Engineer: The target is a PRC-barrel domain-containing protein from the Parcubacteria group, possibly just one domain of it.

Target sequence: MVINLRKLFCLPVYTESGKKLGKVFDLELDVDSHTVVRYLVRSNFLSVKYLLVQSNSIKAIKEDKIIVEDSVEKISSVETSPGMVLEE

The starting binder, an 80-residue helical minibinder: SPEIEDAVTNSVTMMIFYLRMMRYTGDPSLAPEFLQRLRELRRLAAMEEDPEMKAAIEAVIRQLERAYRRVMRRIAEAAQ

Folding the sequences together gives this model.
Amino acid sequence: MVINLRKLFCLPVYTESGKKLGKVFDLELDVDSHTVVRYLVRSNFLSVKYLLVQSNSIKAIKEDKIIVEDSVEKISSVETSPGMVLEE
Amino acid sequence: SPEIEDAVTNSVTMMIFYLRMMRYTGDPSLAPEFLQRLRELRRLAAMEEDPEMKAAIEAVIRQLERAYRRVMRRIAEAAQ
């Protein structure tokens, strides 16, 4: 399956056990291998934290959701300011 | 409400994406898409009854409007 960024962004992310972690709002590529290495996931537009979901933690990417390992929440949490993007 | 919050989150994510694309490319052609989402955010803010959530939506609208003006100014200046 191939997915464009407009559909990938805002895609909800769930753990295998069914916990909703948030939605995709950005991604990171390795420029040498041309592969997506991390997905950035946040709960909502107010969140001061987001998750860096490693690609190897993804179990499935479906048309309507992403499924990830249950352990991802413990490993990947990062704090940021929601306004950082808007200050450039 | 959870439904309004979800719709706001989707629109904010897409609006930031549009701003980044226009800033990077120097091409303002996504401006109508951005402005359509801005109108949607204003409507959602008007519908939201919780004062804290309403204020949060209005604050992010102001941030996005400022960023939009900066991006459009940079594009216009580069075209001179």
């Amino acid at each position: 399956m191939v997915i464009n960024l407009r559909k990938l962004f805002c895609l909800p992310v769930y753990t295998e056990s069914g916990k909703k972690l948030g939605k995709v709002f950005d991604l990171e590529l390795d420029v040498d291998s041309h592969t997506v290495v991390r997905y950035l996931v946040r709960s909502n537009f107010l969140s001061v934290k987001y998750l860096l979901v490693q690609s190897n933690s993804i179990k499935a990417i479906k048309e309507d959701k992403i499924i990830v390992e249950d352990s991802v929440e413990k490993i990947s949490s990062v704090e940021t300011s929601p306004g950082m993007v808007l200050e450039e | 409400s959870p439904e309004i919050e979800d719709a706001v989150t989707n629109s904010v994510t897409m609006m930031i994406f549009y701003l980044r694309m226009m800033r990077y490319t120097g091409d303002p052609s996504l401006a109508p898409e951005f402005l359509q989402r801005l109108r949607e955010l204003r409507r959602l803010a008007a519908m939201e009854e919780d004062p804290e959530m309403k204020a949060a939506i209005e604050a992010v609208i102001r941030q996005l409007e400022r960023a939009y003006r900066r991006v459009m100014r940079r594009i216009a200046e580069a075209a001179q």

Where does it sit?

Analyst: Mainly its first helix lies across the target's Phe9, Cys10 and Phe25, near charged Arg6, Lys23, Asp26 and Arg42. Its third helix helps cover the target's loops around Phe45 and Leu86. All structures and effects here are computed predictions, with no experiment to confirm them.

Engineer: The first candidate has methionine in place of the binder's Thr13 and valine in place of Phe17. What do the originals touch?

Analyst: Thr13 meets the target's Cys10 and Phe25 and hydrogen-bonds to its Arg42, while Phe17 rests on its Phe9. Predicted affinity falls sharply, and no reliable complex emerges. Losing the hydroxyl or shrinking the ring could each be responsible.

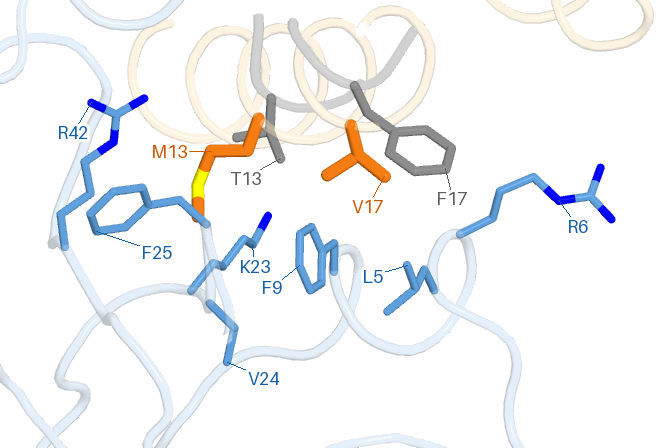
Methionine in place of Thr13 and valine in place of Phe17, near target Phe9, Phe25 and Arg42, with old side chains gray, new ones orange and target residues blue. Each close-up shows one of several predicted models, with close polar atoms joined by dashes; the text counts only contacts that most of the models share.

Engineer: What about aspartate in place of Asn10, which touches the target's Cys10 and hydrogen-bonds to its Lys23?

Analyst: Predicted affinity rises, making this the best design so far. Asp10 keeps the Cys10 contact and forms a salt bridge with Lys23, probably gaining charge attraction with little change in shape.

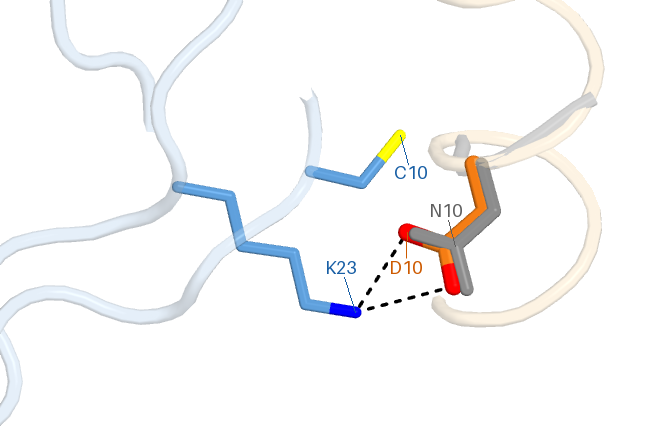
Aspartate in place of Asn10, beside target Cys10 and Lys23.

Engineer: The binder's Arg23 hydrogen-bonds to the backbone of target Glu88. Suppose tyrosine takes its place?

Analyst: Predicted affinity is about the same, so arginine stays. Tyrosine makes no lasting contact, suggesting that bond contributes little.

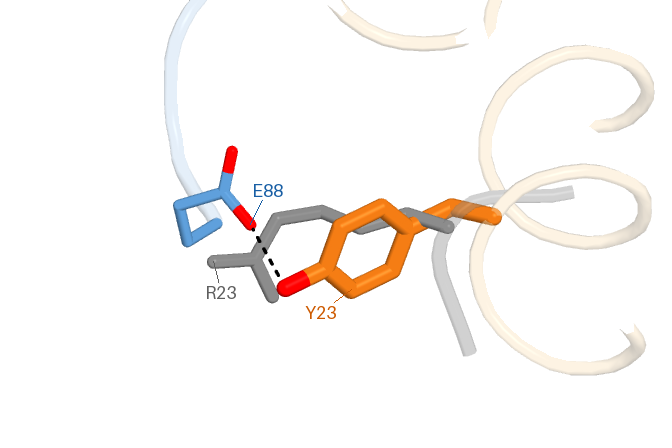
Tyrosine in place of Arg23, with target Glu88.

Engineer: And proline in place of Val8, which leans on the target's Phe45?

Analyst: That candidate is predicted to bind far worse, and its placement becomes uncertain. Proline lacks a backbone amide hydrogen and likely disrupts the main binding helix.

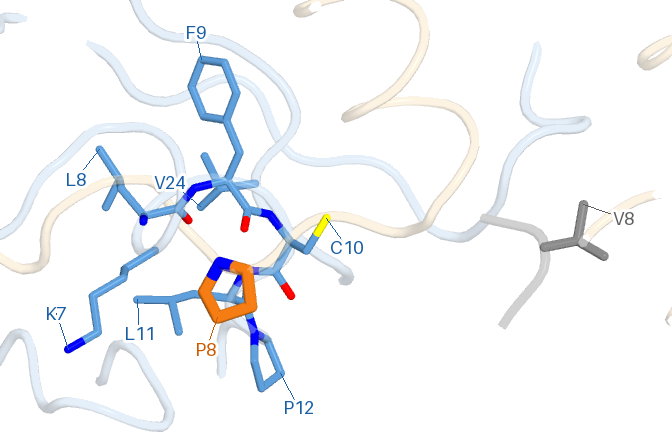
Proline in place of Val8, laid onto the earlier design's pose, with target Phe9, Cys10 and Pro12.

Engineer: How does phenylalanine fare in place of Thr9?

Analyst: Thr9 touches the target's Asn44 and Phe45 and hydrogen-bonds to the Phe45 backbone. With the mutation, predicted affinity is lower. The ring additionally reaches target Cys10, Lys23 and Arg42, but that bond disappears, as do the binder's Glu5 contacts with Asn44 and Val12 contact with Phe45. The bulk seems to displace its neighbours, and threonine stays.

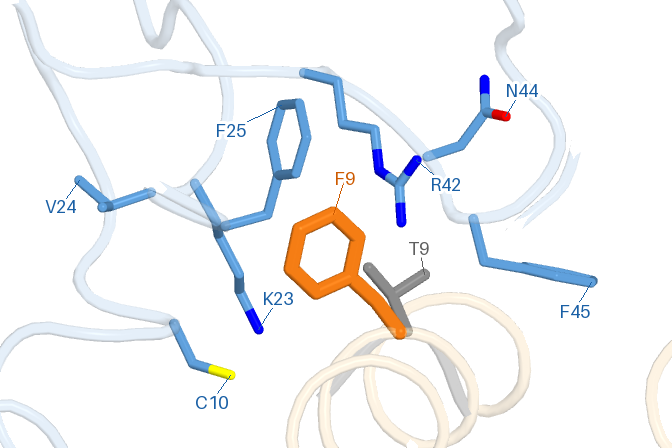
Phenylalanine in place of Thr9, among target Lys23, Arg42, Asn44 and Phe45.

Engineer: Arg70 only grazes the target's Leu86 and Glu87. What does lysine in its place do?

Analyst: Predicted affinity hardly moves, and the mutation is left out. Lysine has no consistent partner, but there was apparently little to lose.

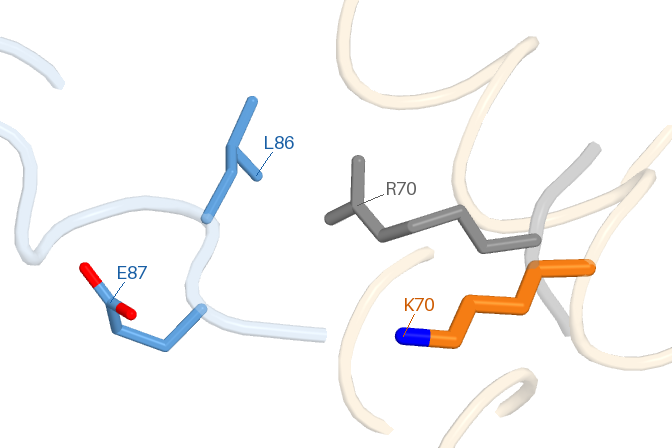
Lysine in place of Arg70, near target Leu86 and Glu87.

Engineer: Take phenylalanine in place of Tyr24, with leucine in place of Val60.

Analyst: Tyr24 has no regular target contact, and Val60 touches the target's Phe45. The pair is predicted to bind worse and is dropped. Leu60 still meets Phe45 and binder Thr13 gains target Phe9, but binder Val12 and Ala56 lose Phe45, and Ala56 also loses Leu46. Leucine may crowd that loop, though neither mutation is tested alone.

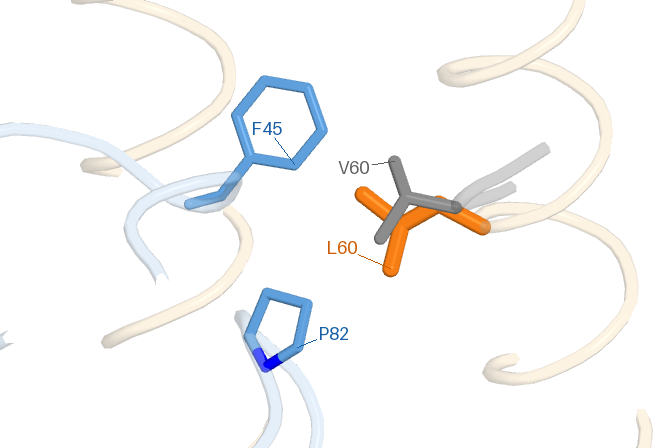
Leucine in place of Val60, with target Phe45 and Pro82.

Engineer: What about glycine in place of Glu5 and glutamine in place of Arg20?

Analyst: Glu5 hydrogen-bonds to the target's Asn44, and Arg20 forms a salt bridge with its Asp26. Predicted affinity falls, so both stay. Glycine merely brushes target Phe45, glutamine touches target Val85, and binder Ala56 leaves the Phe45 loop. The lost polar bonds or glycine's flexibility could explain it.

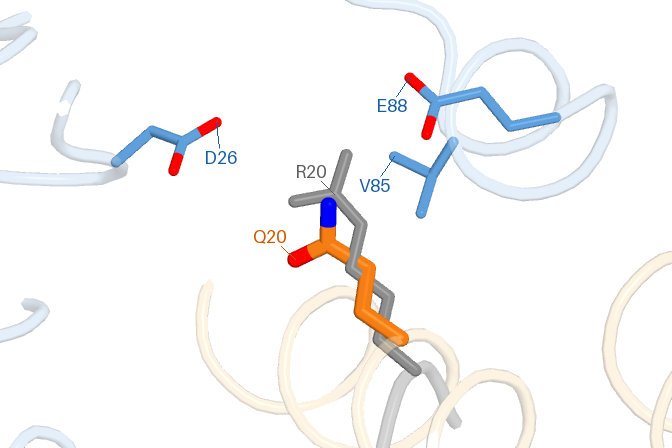
Glutamine in place of Arg20, near target Asp26 and Val85.

Engineer: And leucine in place of that same Glu5, the partner of target Asn44?

Analyst: Predicted affinity is higher, giving a new best design so far. Leucine lies against both Asn44 and Phe45, although the binder's Met53 and Ala56 lose Phe45. Covering that ring from here seems worth more than the hydrogen bond.

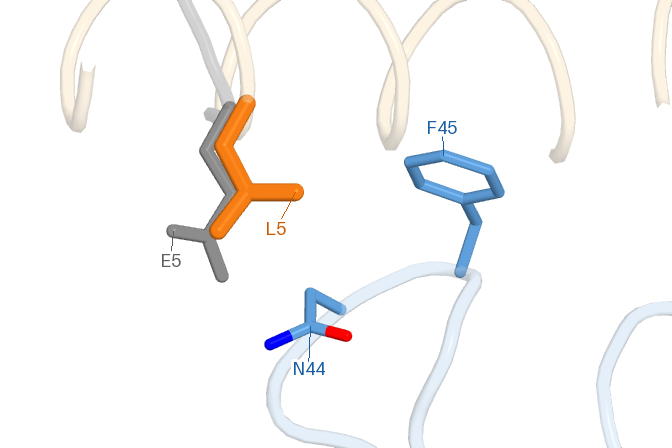
Leucine in place of Glu5, beside target Asn44 and Phe45.

Engineer: Consider leucine in place of Phe17 and aspartate in place of Leu30.

Analyst: Phe17 touches the target's Leu5 and Phe9, while Leu30 has no persistent contact. This candidate is predicted to bind better, and both mutations carry forward. Leu17 keeps those partners and adds target Arg6, which also forms salt bridges with the binder's Asp30 and Glu33. Binder Thr13 gains Phe9. Charge pairing and a closer fit may both contribute.

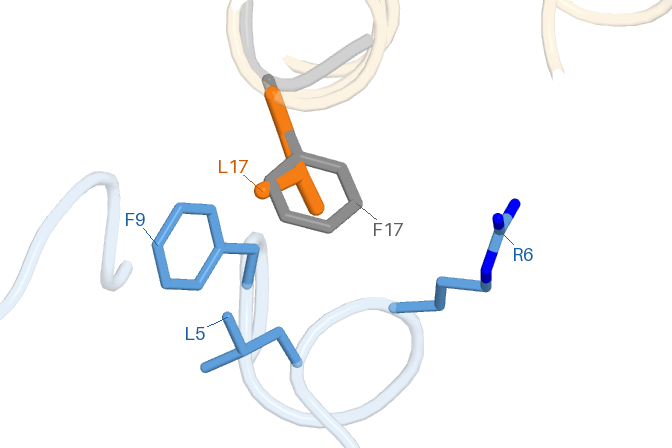
Leucine in place of Phe17, with target Leu5, Arg6 and Phe9.

Engineer: What happens with glutamine in place of Asp10 and leucine in place of Gln63?

Analyst: Asp10 meets the target's Cys10 and pairs with its Lys23, and Gln63 skims its Val85. Predicted affinity drops steeply, leaving no trustworthy arrangement. Losing the salt bridge while lengthening the side chain is a plausible cause, but Leu63 may share the blame.

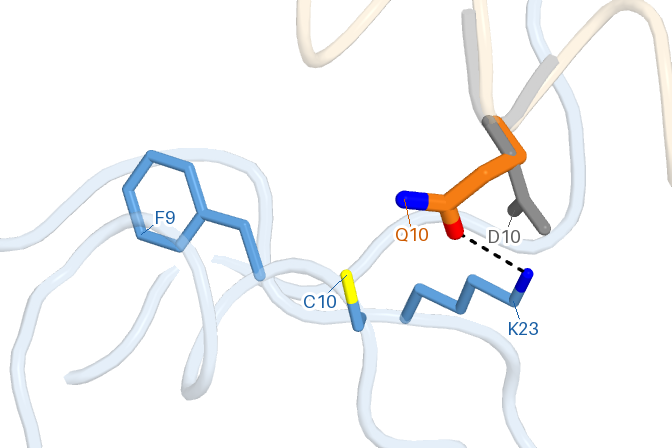
Glutamine in place of Asp10, near target Cys10 and Lys23.

Engineer: How about methionine in place of Thr9, with valine in place of Ile16?

Analyst: Thr9 holds the backbone of target Phe45, and Ile16 contacts target Met84. Predicted affinity is much lower, and the binder's position is unresolved. Like phenylalanine, methionine cannot supply threonine's hydrogen bond, though valine's part is unknown.

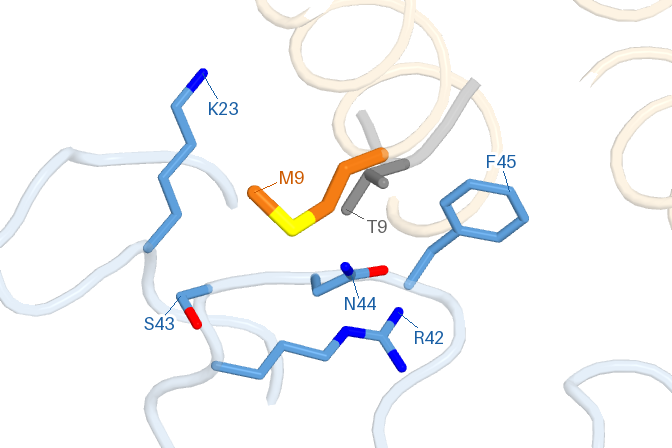
Methionine in place of Thr9, near target Arg42, Asn44 and Phe45.

Engineer: Next is tryptophan in place of Asp6 and alanine in place of Met53.

Analyst: Asp6 forms a salt bridge with the target's Lys23, and Met53 touches its Leu46. The candidate is predicted to bind far worse, without a dependable docking. It trades a charge partner for a bulky ring and trims a hydrophobic contact, and either might matter.

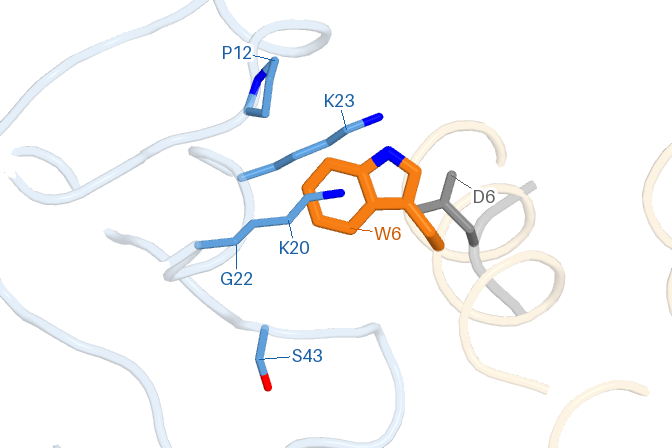
Tryptophan in place of Asp6, near target Lys20 and Lys23.

Engineer: What of alanine in place of Ser11, with phenylalanine in place of Leu17?

Analyst: Ser11 has no stable target contact, and Leu17 meets the target's Leu5, Arg6 and Phe9. Predicted affinity falls, so neither is kept. The ring has the same partners and binder Met53 regains Phe45, but the binder's Glu33 loses its bridge to Arg6. Leucine may fit better, though alanine could affect the fold.

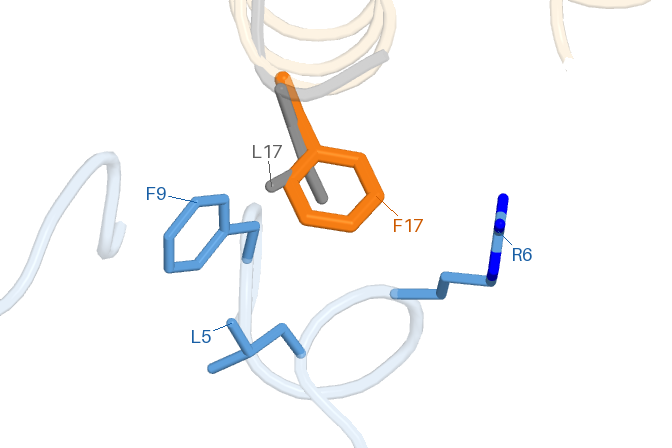
Phenylalanine in place of Leu17, with target Leu5, Arg6 and Phe9.

Engineer: And alanine in place of Val8, with leucine in place of Met21?

Analyst: Val8 contacts the target's Phe45, while Met21 just reaches its Arg6. Predicted affinity rises, and this becomes the best design so far. Alanine hardly meets Phe45, but Leu21 and binder Tyr18 settle against Arg6. The binder's Leu5 gains target Leu46, and its Met14 gains Phe9. The Glu33 bridge goes here too, so it appears dispensable. Closer packing or alanine's helix preference may explain the gain.

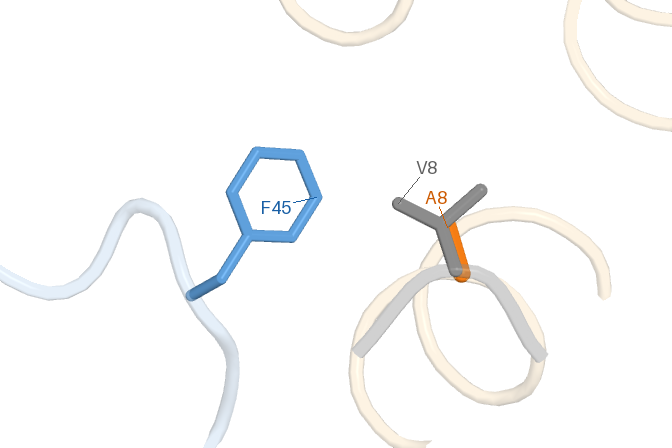
Alanine in place of Val8, beside target Phe45.

Engineer: Suppose serine goes in place of Ala8, at the edge of target Phe45, and lysine in place of Arg20, which pairs with target Asp26?

Analyst: Predicted affinity is essentially unchanged, and neither is adopted. Serine touches Phe45, while lysine keeps the salt bridge and adds target Val85. Either positive side chain seems to serve.

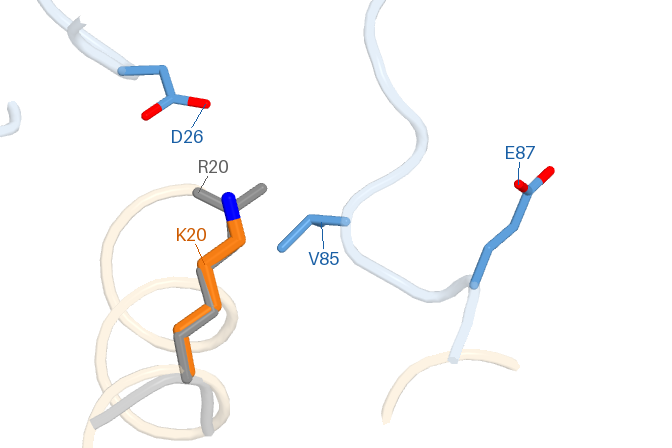
Lysine in place of Arg20, with target Asp26 and Val85.

Engineer: What about tyrosine in place of Asp6 and glutamate in place of Asp30?

Analyst: Those aspartates pair with the target's Lys23 and Arg6, respectively. Predicted affinity falls a long way, and no credible complex forms. Glutamate preserves the charge, so suspicion rests more on a ring again replacing Asp6, although that change never appears alone.

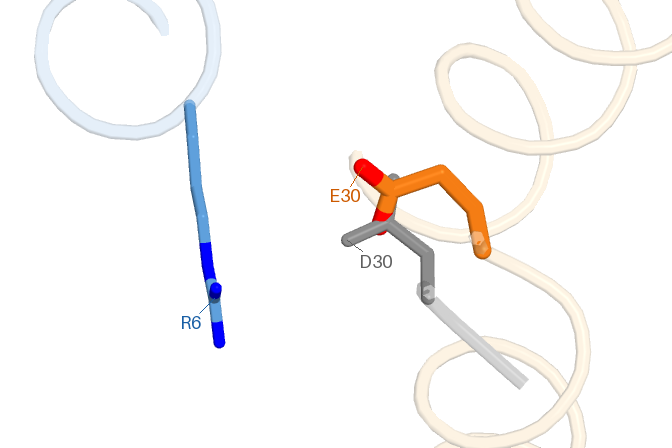
Glutamate in place of Asp30, near target Arg6.

Engineer: Ile16 now lies against the target's Val85 and Leu86. How does phenylalanine do in its place?

Analyst: It is predicted to bind about equally well, so isoleucine stays. The ring meets target Met84 and Leu86, and binder Arg20 gains Leu86 while Arg70 loses target Glu88. This end of the target seems to accommodate either hydrophobic shape.

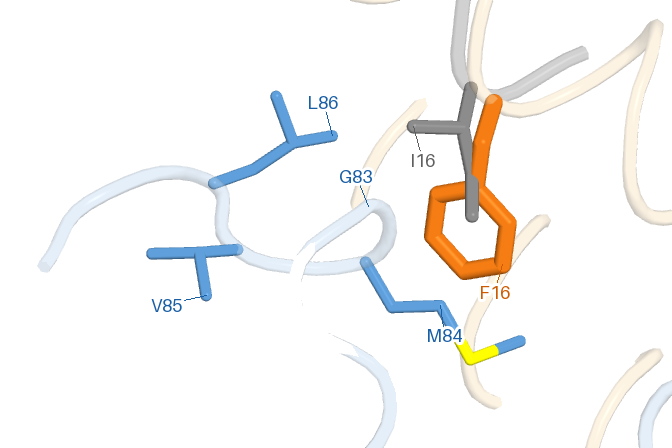
Phenylalanine in place of Ile16, with target Met84, Val85 and Leu86.

Engineer: And phenylalanine in place of the binder's Leu5, which covers target Asn44, Phe45 and Leu46?

Analyst: Predicted affinity is lower. The ring keeps all those partners, and only binder Arg70's distant contact with target Glu88 is lost, so the contacts don't readily explain it.

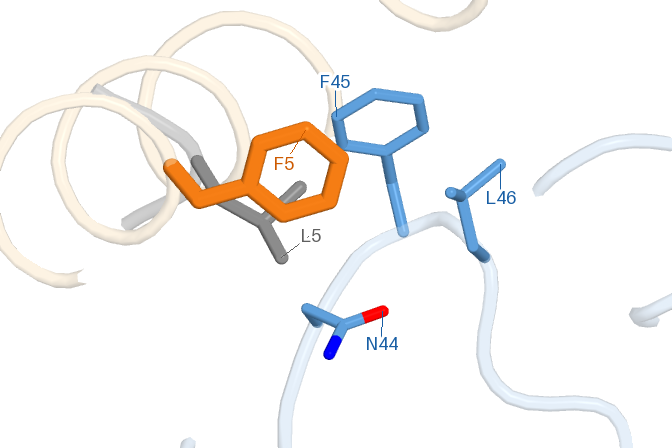
Phenylalanine in place of Leu5, with target Asn44, Phe45 and Leu46.

Engineer: Which design comes out best overall?

Analyst: The one carrying Leu5, Ala8, Asp10, Leu17, Leu21 and Asp30. It is predicted to bind far better than the start, with a confidently modelled interface.

Its sequence: SPEILDAATDSVTMMILYLRLMRYTGDPSDAPEFLQRLRELRRLAAMEEDPEMKAAIEAVIRQLERAYRRVMRRIAEAAQ

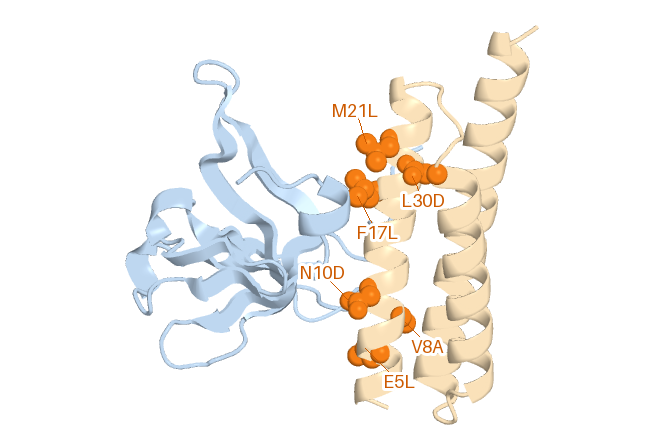
The whole final complex, with the target pale blue, the binder pale orange and side chains that differ from the start as orange spheres.

Engineer: So what does this target want from a binder?

Analyst: The predictions favor an unbroken helix with matching charges: binder Asp6 and Asp10 at target Lys23, Asp30 at target Arg6, and arginine or lysine at position 20 facing target Asp26. They favor small hydrogen-bonding side chains at the centre, Thr9 for the target's Phe45 backbone and Thr13 for its Arg42. Around these go medium-sized hydrophobic residues, Leu5 over the target's Phe45 loop and Leu17 and Leu21 by its Arg6. Single mutations support Leu5, Thr9 and Asp10 most directly, while the rest lean on paired changes.

Binder positions 16, 23 and 70, facing the target's tail, look tolerant. The predictions argue against proline in the binding helix, phenylalanine at positions 5 or 9, and probably aromatic rings in place of Asp6.